Engineer: A tyrosine on one of the target's helices sits at the center of this site, with binder side chains gathered around it. The target is a YbjN domain-containing protein from Corynebacterium.

Target sequence: MDVPTAISIERVVKEMKSLEITLHITPTGPSVGFANINGFNFQFIVLPSVLIARADRYLSETKSDPRIYLASNEVNNRTVRGGIFVVDNSAAPIMRAEVDICSAAGLTDSQLHMCLSNSVNDVLDLQHSWAKATAI

Starting minibinder: GLTPAEYVRRNQSPRSVHLNRNLLGPAADIVLAFFRERFPDLTREEFLEILRALEEEYEEANR

Modelled complex:
């Protein structure tokens, strides 16, 4: 059935499985799916009007380097969709890449599948571009 | 010539300051060290004022 329908975590899990990615959900928590893809901690977060695809990389706590922020700026300036930024003021900073899927009007199964596939690739590209920018 | 505000803007866009929220707090000193290579007399207060102006610019554009 290819009619635009509200996004649910169950629909996201189903479509991600068709992409050969098994999401794990927390039964009592928010509508969030988790996976490790290419060494990154992925989250897919279902909110009322937006679906967020997020890829996190943990950074070493032992080095405070301005390049993590300068590279973030460089990548963000080249990117019209999504962004990459430093999060977490705990023991180890997190390098977080996110893209948003506008979902307020709902999505067909075909649209959701394509948006999820594209978003996985987009956040991985953000992470790889950032890593490349920090090397210089 | 180039002012500190112009130099910071060339290296930290409004969108990137908005996304990297810890730049207005604990990360400020880390990144300020980079800008002080060009502007050694740039104070922390002046630097934060420039960053706050960039974040405000982003928020105005995205209201």
């Amino acid at each position: 059935m290819d009619v635009p329908t509200a996004i649910s975590i169950e629909r996201v899990v189903k479509e991600m499985k068709s992409l050969e990615i098994t999401l794990h959900i927390t039964p009592t928590g928010p509508s969030v799916g988790f996976a490790n893809i290419n060494g990154f901690n992925f989250q897919f977060i279902v909110l009322p009007s937006v679906l967020i695809a997020r890829a996190d990389r943990y950074l070493s706590e032992t080095k405070s380097d301005p390049r993590i922020y300068l590279a973030s700026n460089e990548v963000n300036n080249r990117t019209v969709r999504g962004g990459i930024f430093v999060v977490d003021n705990s023991a180890a900073p997190i390098m977080r890449a996110e893209v948003d899927i506008c979902s307020a009007a709902g999505l067909t199964d075909s649209q959701l599948h394509m948006c999820l596939s594209n978003s996985v690739n987009d956040v991985l590209d953000l992470q790889h571009s950032w890593a490349k920018a920090t090397a210089i | 010539g180039l002012t500190p505000a112009e130099y910071v803007r060339r290296n930290q866009s409004p969108r990137s300051v908005h996304l990297n929220r810890n730049l207005l707090g604990p990360a400020a000193d880390i990144v300020l060290a980079f800008f002080r290579e060009r502007f050694p007399d740039l104070t922390r207060e002046e630097f934060l004022e420039i960053l706050r102006a960039l974040e405000e610019e982003y928020e105005e554009a995205n209201r």

Analyst: That tyrosine is Y69. Nearby, the target offers P66 and L70 for packing, S72 and N73 for hydrogen bonds, and a strand carrying F85, V86 and D88. All structures and outcomes here are computed predictions about the interface, not measurements.

Engineer: In the binder's third helix, I30 rests against the target's S64, D65 and P66. Would you expect I30→A to loosen the binder's hold?

Analyst: No, the predicted hold is about the same, so the starting design stays. Alanine reaches only S64, but the binder's V31 picks up P66, which may compensate.

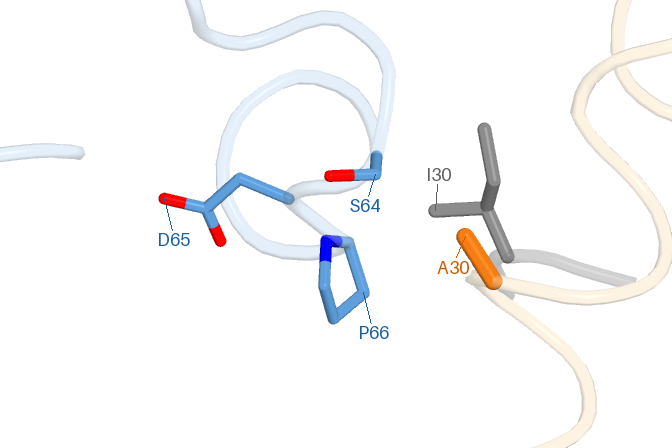
I30→A, with the old side chain gray, the new one orange, and target residues S64, D65 and P66 blue. Here and below, any dashes link polar atoms that lie close in one sampled model; the description keeps to bonds found in a majority of the models.

Engineer: The binder's loop residue Q12 hydrogen-bonds to the target's Y69 backbone and touches N73. Its N20, also in a loop, lies against Y69 and F85 and hydrogen-bonds to S72 and the V86 backbone. Is Q12→F + N20→P predicted to strengthen or weaken binding?

Analyst: Predicted to weaken it greatly, with no reliable bound arrangement. Proline cannot make asparagine's side-chain hydrogen bonds, a plausible cause, though this variant doesn't separate the changes.

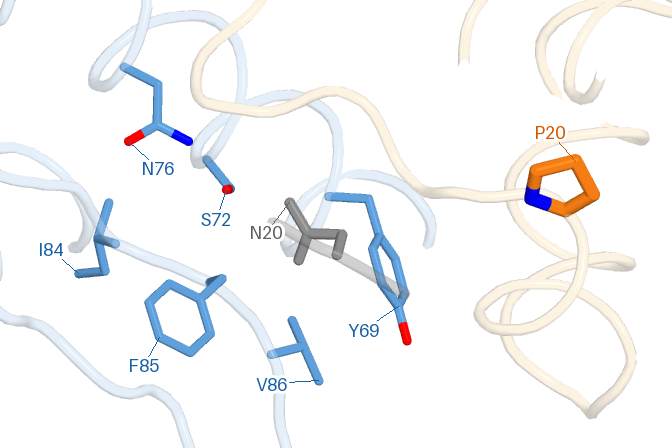
N20→P laid onto the earlier design's pose, near target residues Y69, S72, F85 and V86.

Engineer: Back at the binder's I30, against S64, D65 and P66, does I30→V weaken binding?

Analyst: No, it strengthens predicted binding and becomes the running best. Valine keeps those contacts, and the binder's N22 gains packing and a hydrogen bond with the target's D88. The smaller branched side chain may let the binder settle more comfortably.

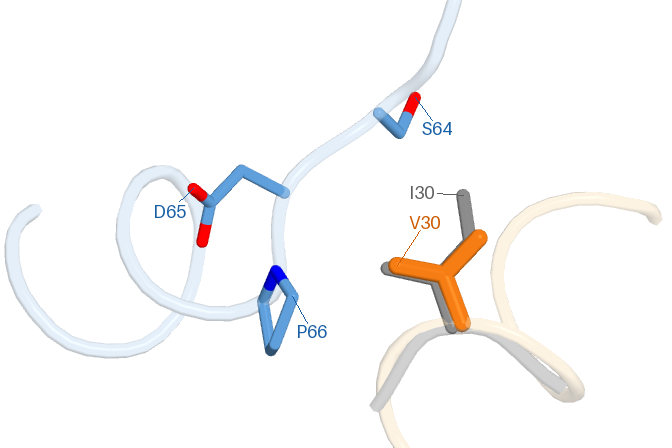
I30→V beside target residues S64, D65 and P66.

Engineer: The binder's loop residue N22 now touches and hydrogen-bonds to both Y69 and D88. Is N22→P harmful or helpful?

Analyst: Very harmful, the prediction suggests, and the binder has no dependable placement. Losing those hydrogen bonds while stiffening the loop may be responsible in this design.

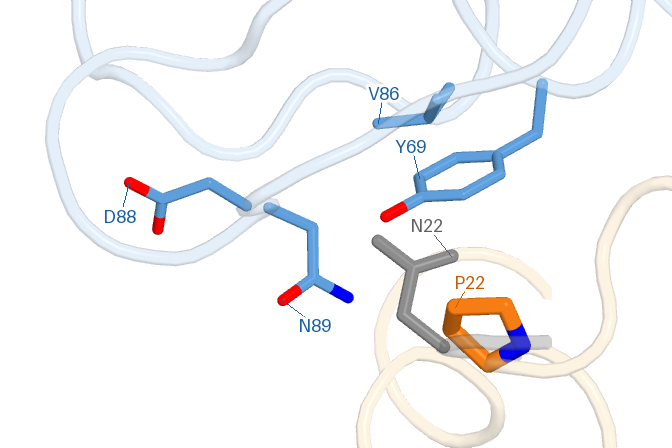
N22→P near target residues Y69, V86 and D88.

Engineer: The binder's V30 contacts S64, D65 and P66. True or false: V30→E would cost some binding.

Analyst: True, predicted binding drops. Glutamate touches only S64, and the binder's N22 loses its hydrogen bond to D88. A negative charge probably sits poorly near the target's acidic D65.

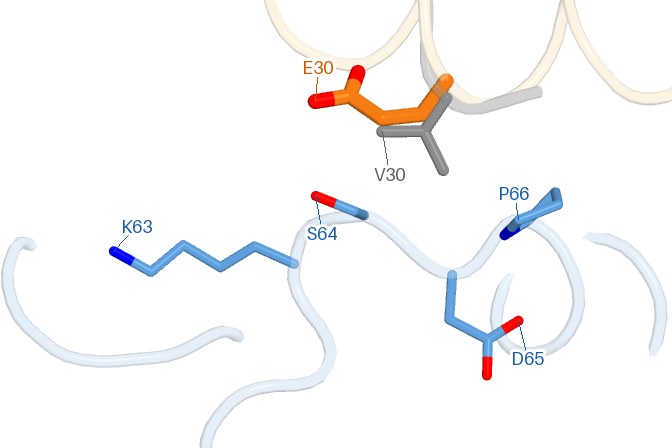
V30→E beside target residues K63, S64, D65 and P66.

Engineer: The binder's Q12 hydrogen-bonds to the Y69 backbone. Would you expect Q12→F alone to loosen the hold?

Analyst: No, the modelled hold is essentially unchanged, and the running best keeps glutamine. Phenylalanine lies against the target's Y69 and L70, apparently a fair exchange for the hydrogen bond. That casts suspicion on N20→P in the earlier pair.

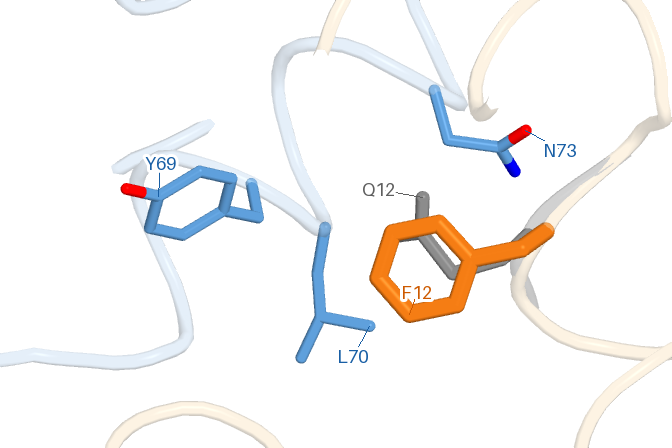
Q12→F beside target residues Y69, L70 and N73.

Engineer: With the binder's V30 still against S64, D65 and P66, is V30→K predicted to strengthen or weaken binding?

Analyst: Predicted to weaken it. Lysine keeps S64 and forms a salt bridge with D88, but leaves D65 and P66, while the binder's N22 loses its hydrogen bonds to Y69 and D88. The charge pair seems not to repay those losses.

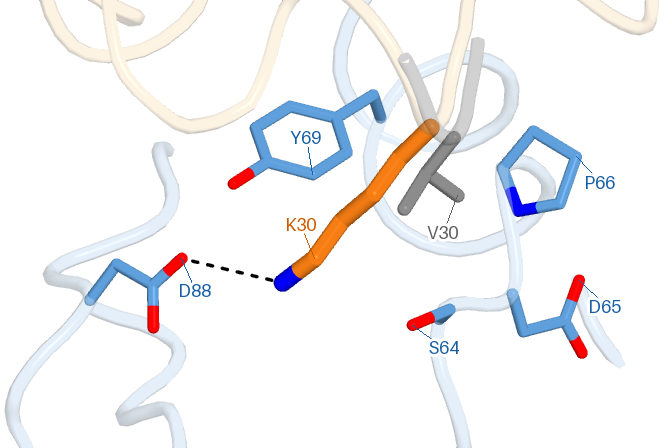
V30→K among target residues S64, D65, P66, Y69 and D88.

Engineer: The binder's Q12 bonds to the Y69 backbone, and its N20 spans the target's Y69, S72, F85 and V86. Does Q12→W + N20→V weaken binding?

Analyst: Yes, predicted binding falls sharply, and no trustworthy complex emerges. Valine lacks the amide that links the target's helix to its strand, though the bulky tryptophan could also contribute.

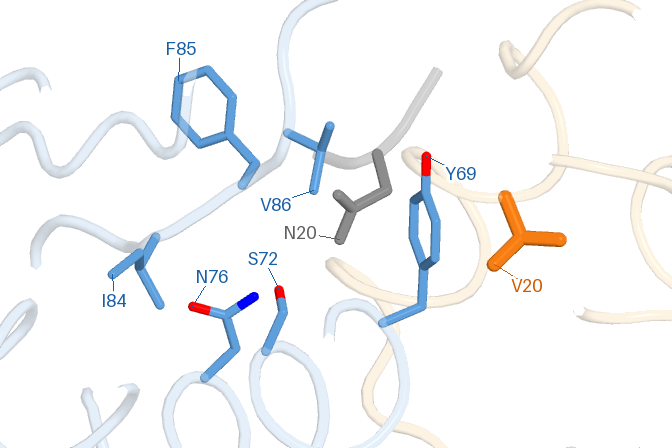
N20→V laid onto the earlier design's pose, near target residues Y69, S72, F85 and V86.

Engineer: Besides the Q12 bond to its backbone, Y69 is touched by the binder's A27, in the third helix. Is Q12→F + A27→G harmful or helpful?

Analyst: Helpful, according to the prediction, and both changes enter the running best. F12 meets Y69, L70 and N73, while G27 hardly reaches Y69. The binder's V30 gains Y69 and its V31 gains P66. Since Q12→F alone is neutral, glycine seems to make the difference, at least alongside F12, perhaps by making room around the tyrosine.

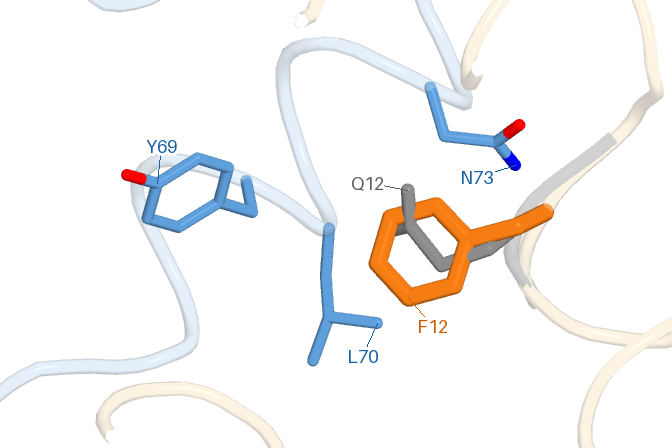
Q12→F beside target residues Y69, L70 and N73.

Engineer: In the binder's second helix, S16 touches and hydrogen-bonds to the target's N73. True or false: S16→Y would cost some binding.

Analyst: True, much of the predicted binding is lost, and the binder's position becomes uncertain. Serine sits close against the target's helix, where a large aromatic ring probably cannot fit.

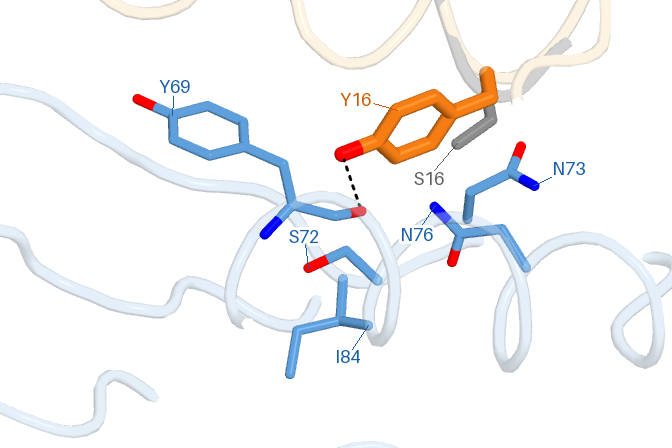
S16→Y near target residues Y69, S72, N73 and N76.

Engineer: In the running best, the binder's N22 simply rests on Y69. Would you expect N22→M to loosen the hold?

Analyst: Yes, the computed hold loosens. Methionine touches the target's V86 and D88 as well as Y69, so the contacts don't explain the loss. Reaching more residues need not mean a better interface.

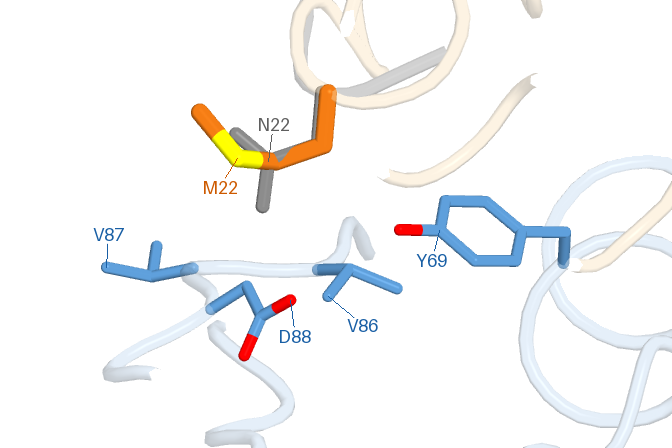
N22→M near target residues Y69, V86, V87 and D88.

Engineer: The binder's L19, in the second helix, leans on the target's N76. Is L19→A predicted to strengthen or weaken binding?

Analyst: Predicted to weaken it severely, leaving no well-defined complex. Alanine is probably too short to cover the surface that leucine buries beside the target's helix and strand.

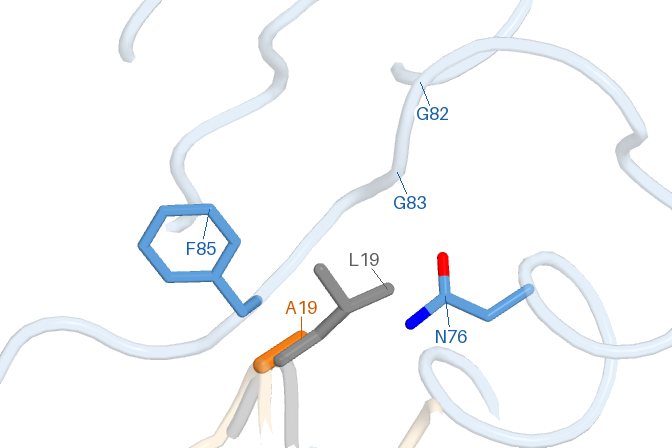
L19→A near target residues N76, G82, G83 and F85.

Engineer: P26, in the binder's third helix, only grazes the target's D88. Does P26→L weaken binding?

Analyst: Yes, in the prediction it does. Leucine makes no more of D88 than proline does, and the binder's N22 slips off Y69. Proline may matter mainly for shaping the helix and the loop before it.

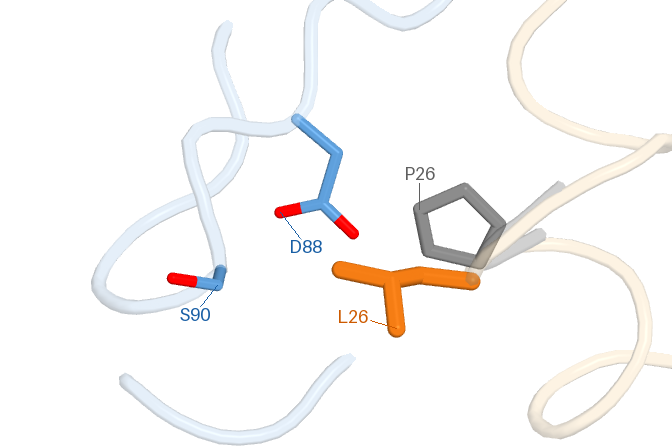
P26→L near target residues D88 and S90.

Engineer: The binder's N20 still engages Y69, S72, F85 and V86, with its P26 just brushing D88. Is N20→I + P26→K harmful or helpful?

Analyst: Very harmful to modelled binding, apparently, and the binder cannot be placed reliably. Isoleucine cannot supply the side-chain hydrogen bonds to S72 and V86. However, replacing P26 with leucine also hurts, so both changes may share the blame.

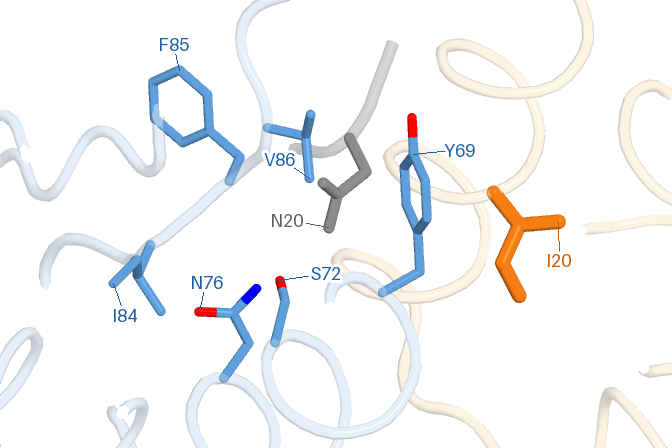
N20→I laid onto the earlier design's pose, near target residues Y69, S72, F85 and V86.

Engineer: The binder's N22 lies against Y69, in a design now carrying F12, G27 and V30. True or false: N22→P would cost some binding.

Analyst: False; predicted binding rises greatly, and this becomes the running best. Proline sits against the target's V86, although the binder's R15 and L19 lose contacts with N76. The same change is very harmful in the earlier design, where N22 has hydrogen bonds to lose. Here it has none, and proline may fix the loop in a shape that suits the altered surroundings.

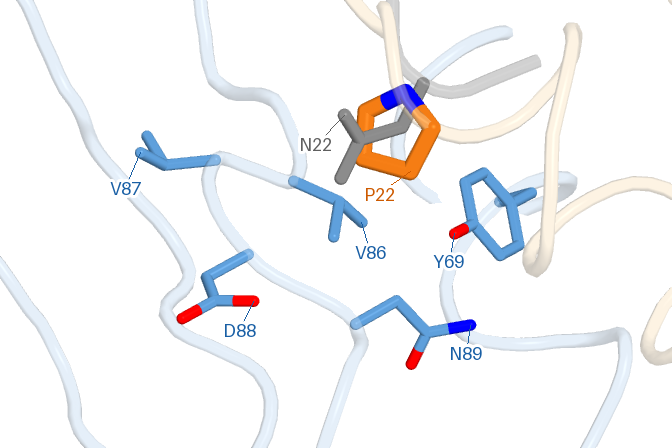
N22→P near target residues Y69, V86, V87 and D88.

Engineer: In the binder's first helix, N11 touches the target's L70 and hydrogen-bonds through its backbone to N73. Would you expect N11→L to loosen the hold?

Analyst: Yes, it is predicted to loosen. The backbone bond survives, but the L70 contact goes, and the binder's S16 loses its hydrogen bond to N73. Leucine may nudge this end of the binder out of alignment.

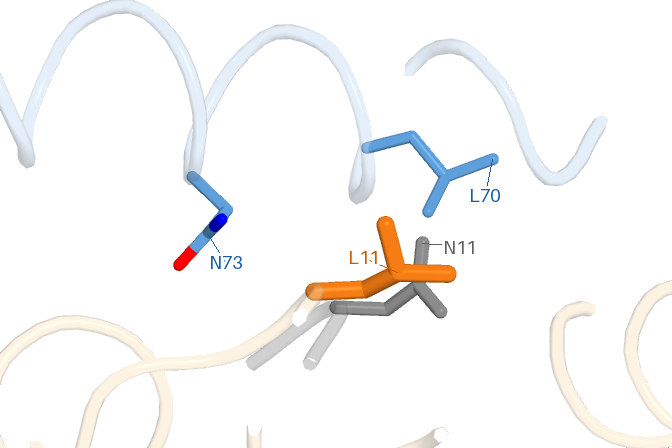
N11→L beside target residues L70 and N73.

Engineer: The binder's P22 rests on the target's V86. Is P22→A predicted to strengthen or weaken binding?

Analyst: Predicted to weaken it greatly. Alanine scarcely reaches Y69 or V86, and the binder's N20 loses its packing against Y69. Contacts regained with the target's N76 and P66 don't make up for that, which supports the idea that proline's ring both meets the strand and organizes the loop.

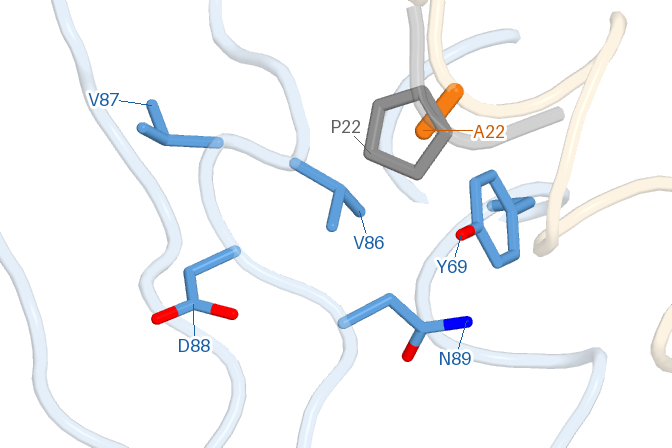
P22→A near target residues Y69, V86, V87 and D88.

Engineer: The binder's N20 holds Y69, S72, F85 and V86, while its V30 touches S64, D65 and Y69. Does N20→G + V30→E weaken binding?

Analyst: Yes, computed binding is far weaker, with no credible docking arrangement. Glycine removes the bridging side chain, and glutamate is already unfavorable by itself in an earlier design. Both probably contribute.

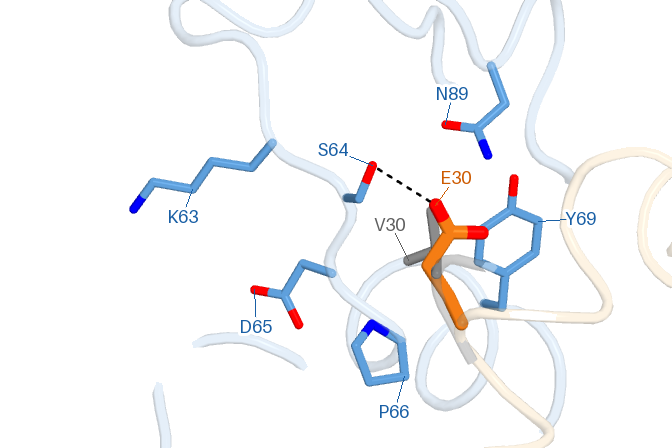
V30→E near target residues S64, D65, P66 and Y69.

Engineer: Which design comes out best overall?

Analyst: The one carrying Q12→F + N22→P + A27→G + I30→V. It is predicted to bind far better than the start, and its interface is modelled with confidence.

Final sequence: GLTPAEYVRRNFSPRSVHLNRPLLGPGADVVLAFFRERFPDLTREEFLEILRALEEEYEEANR

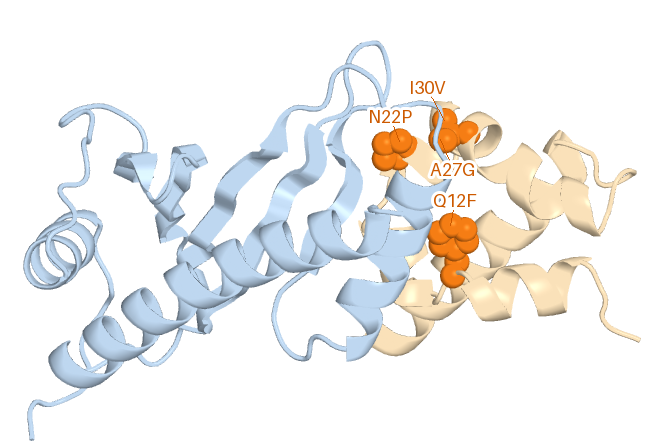
The whole final complex, with the target pale blue, the binder pale orange, and side chains that differ from the start as orange spheres.

Engineer: So what does this target want from a binder?

Analyst: The predictions favor a binder that encloses the target's Y69, here with F12, N20, L23, V30 and V31, while the binder's F34 covers P66 and L70. They favor asparagine at binder position 20, hydrogen-bonding to S72 and the V86 backbone. Every variant replacing it fares far worse, although each carries a second change. Near the target's N73, they favor a small serine at binder position 16 and asparagine at 11, with leucine at 19 to cover F85.

Shape appears to matter too. The predictions favor a compact, uncharged valine at binder position 30, proline at 26, and glycine at 27 together with phenylalanine at 12. With that pair in place, they strongly favor proline at 22 against the target's V86. They disfavor either charge at 30, a bulky ring at 16, alanine at 19 or 22, methionine at 22, and leucine at 11 or 26.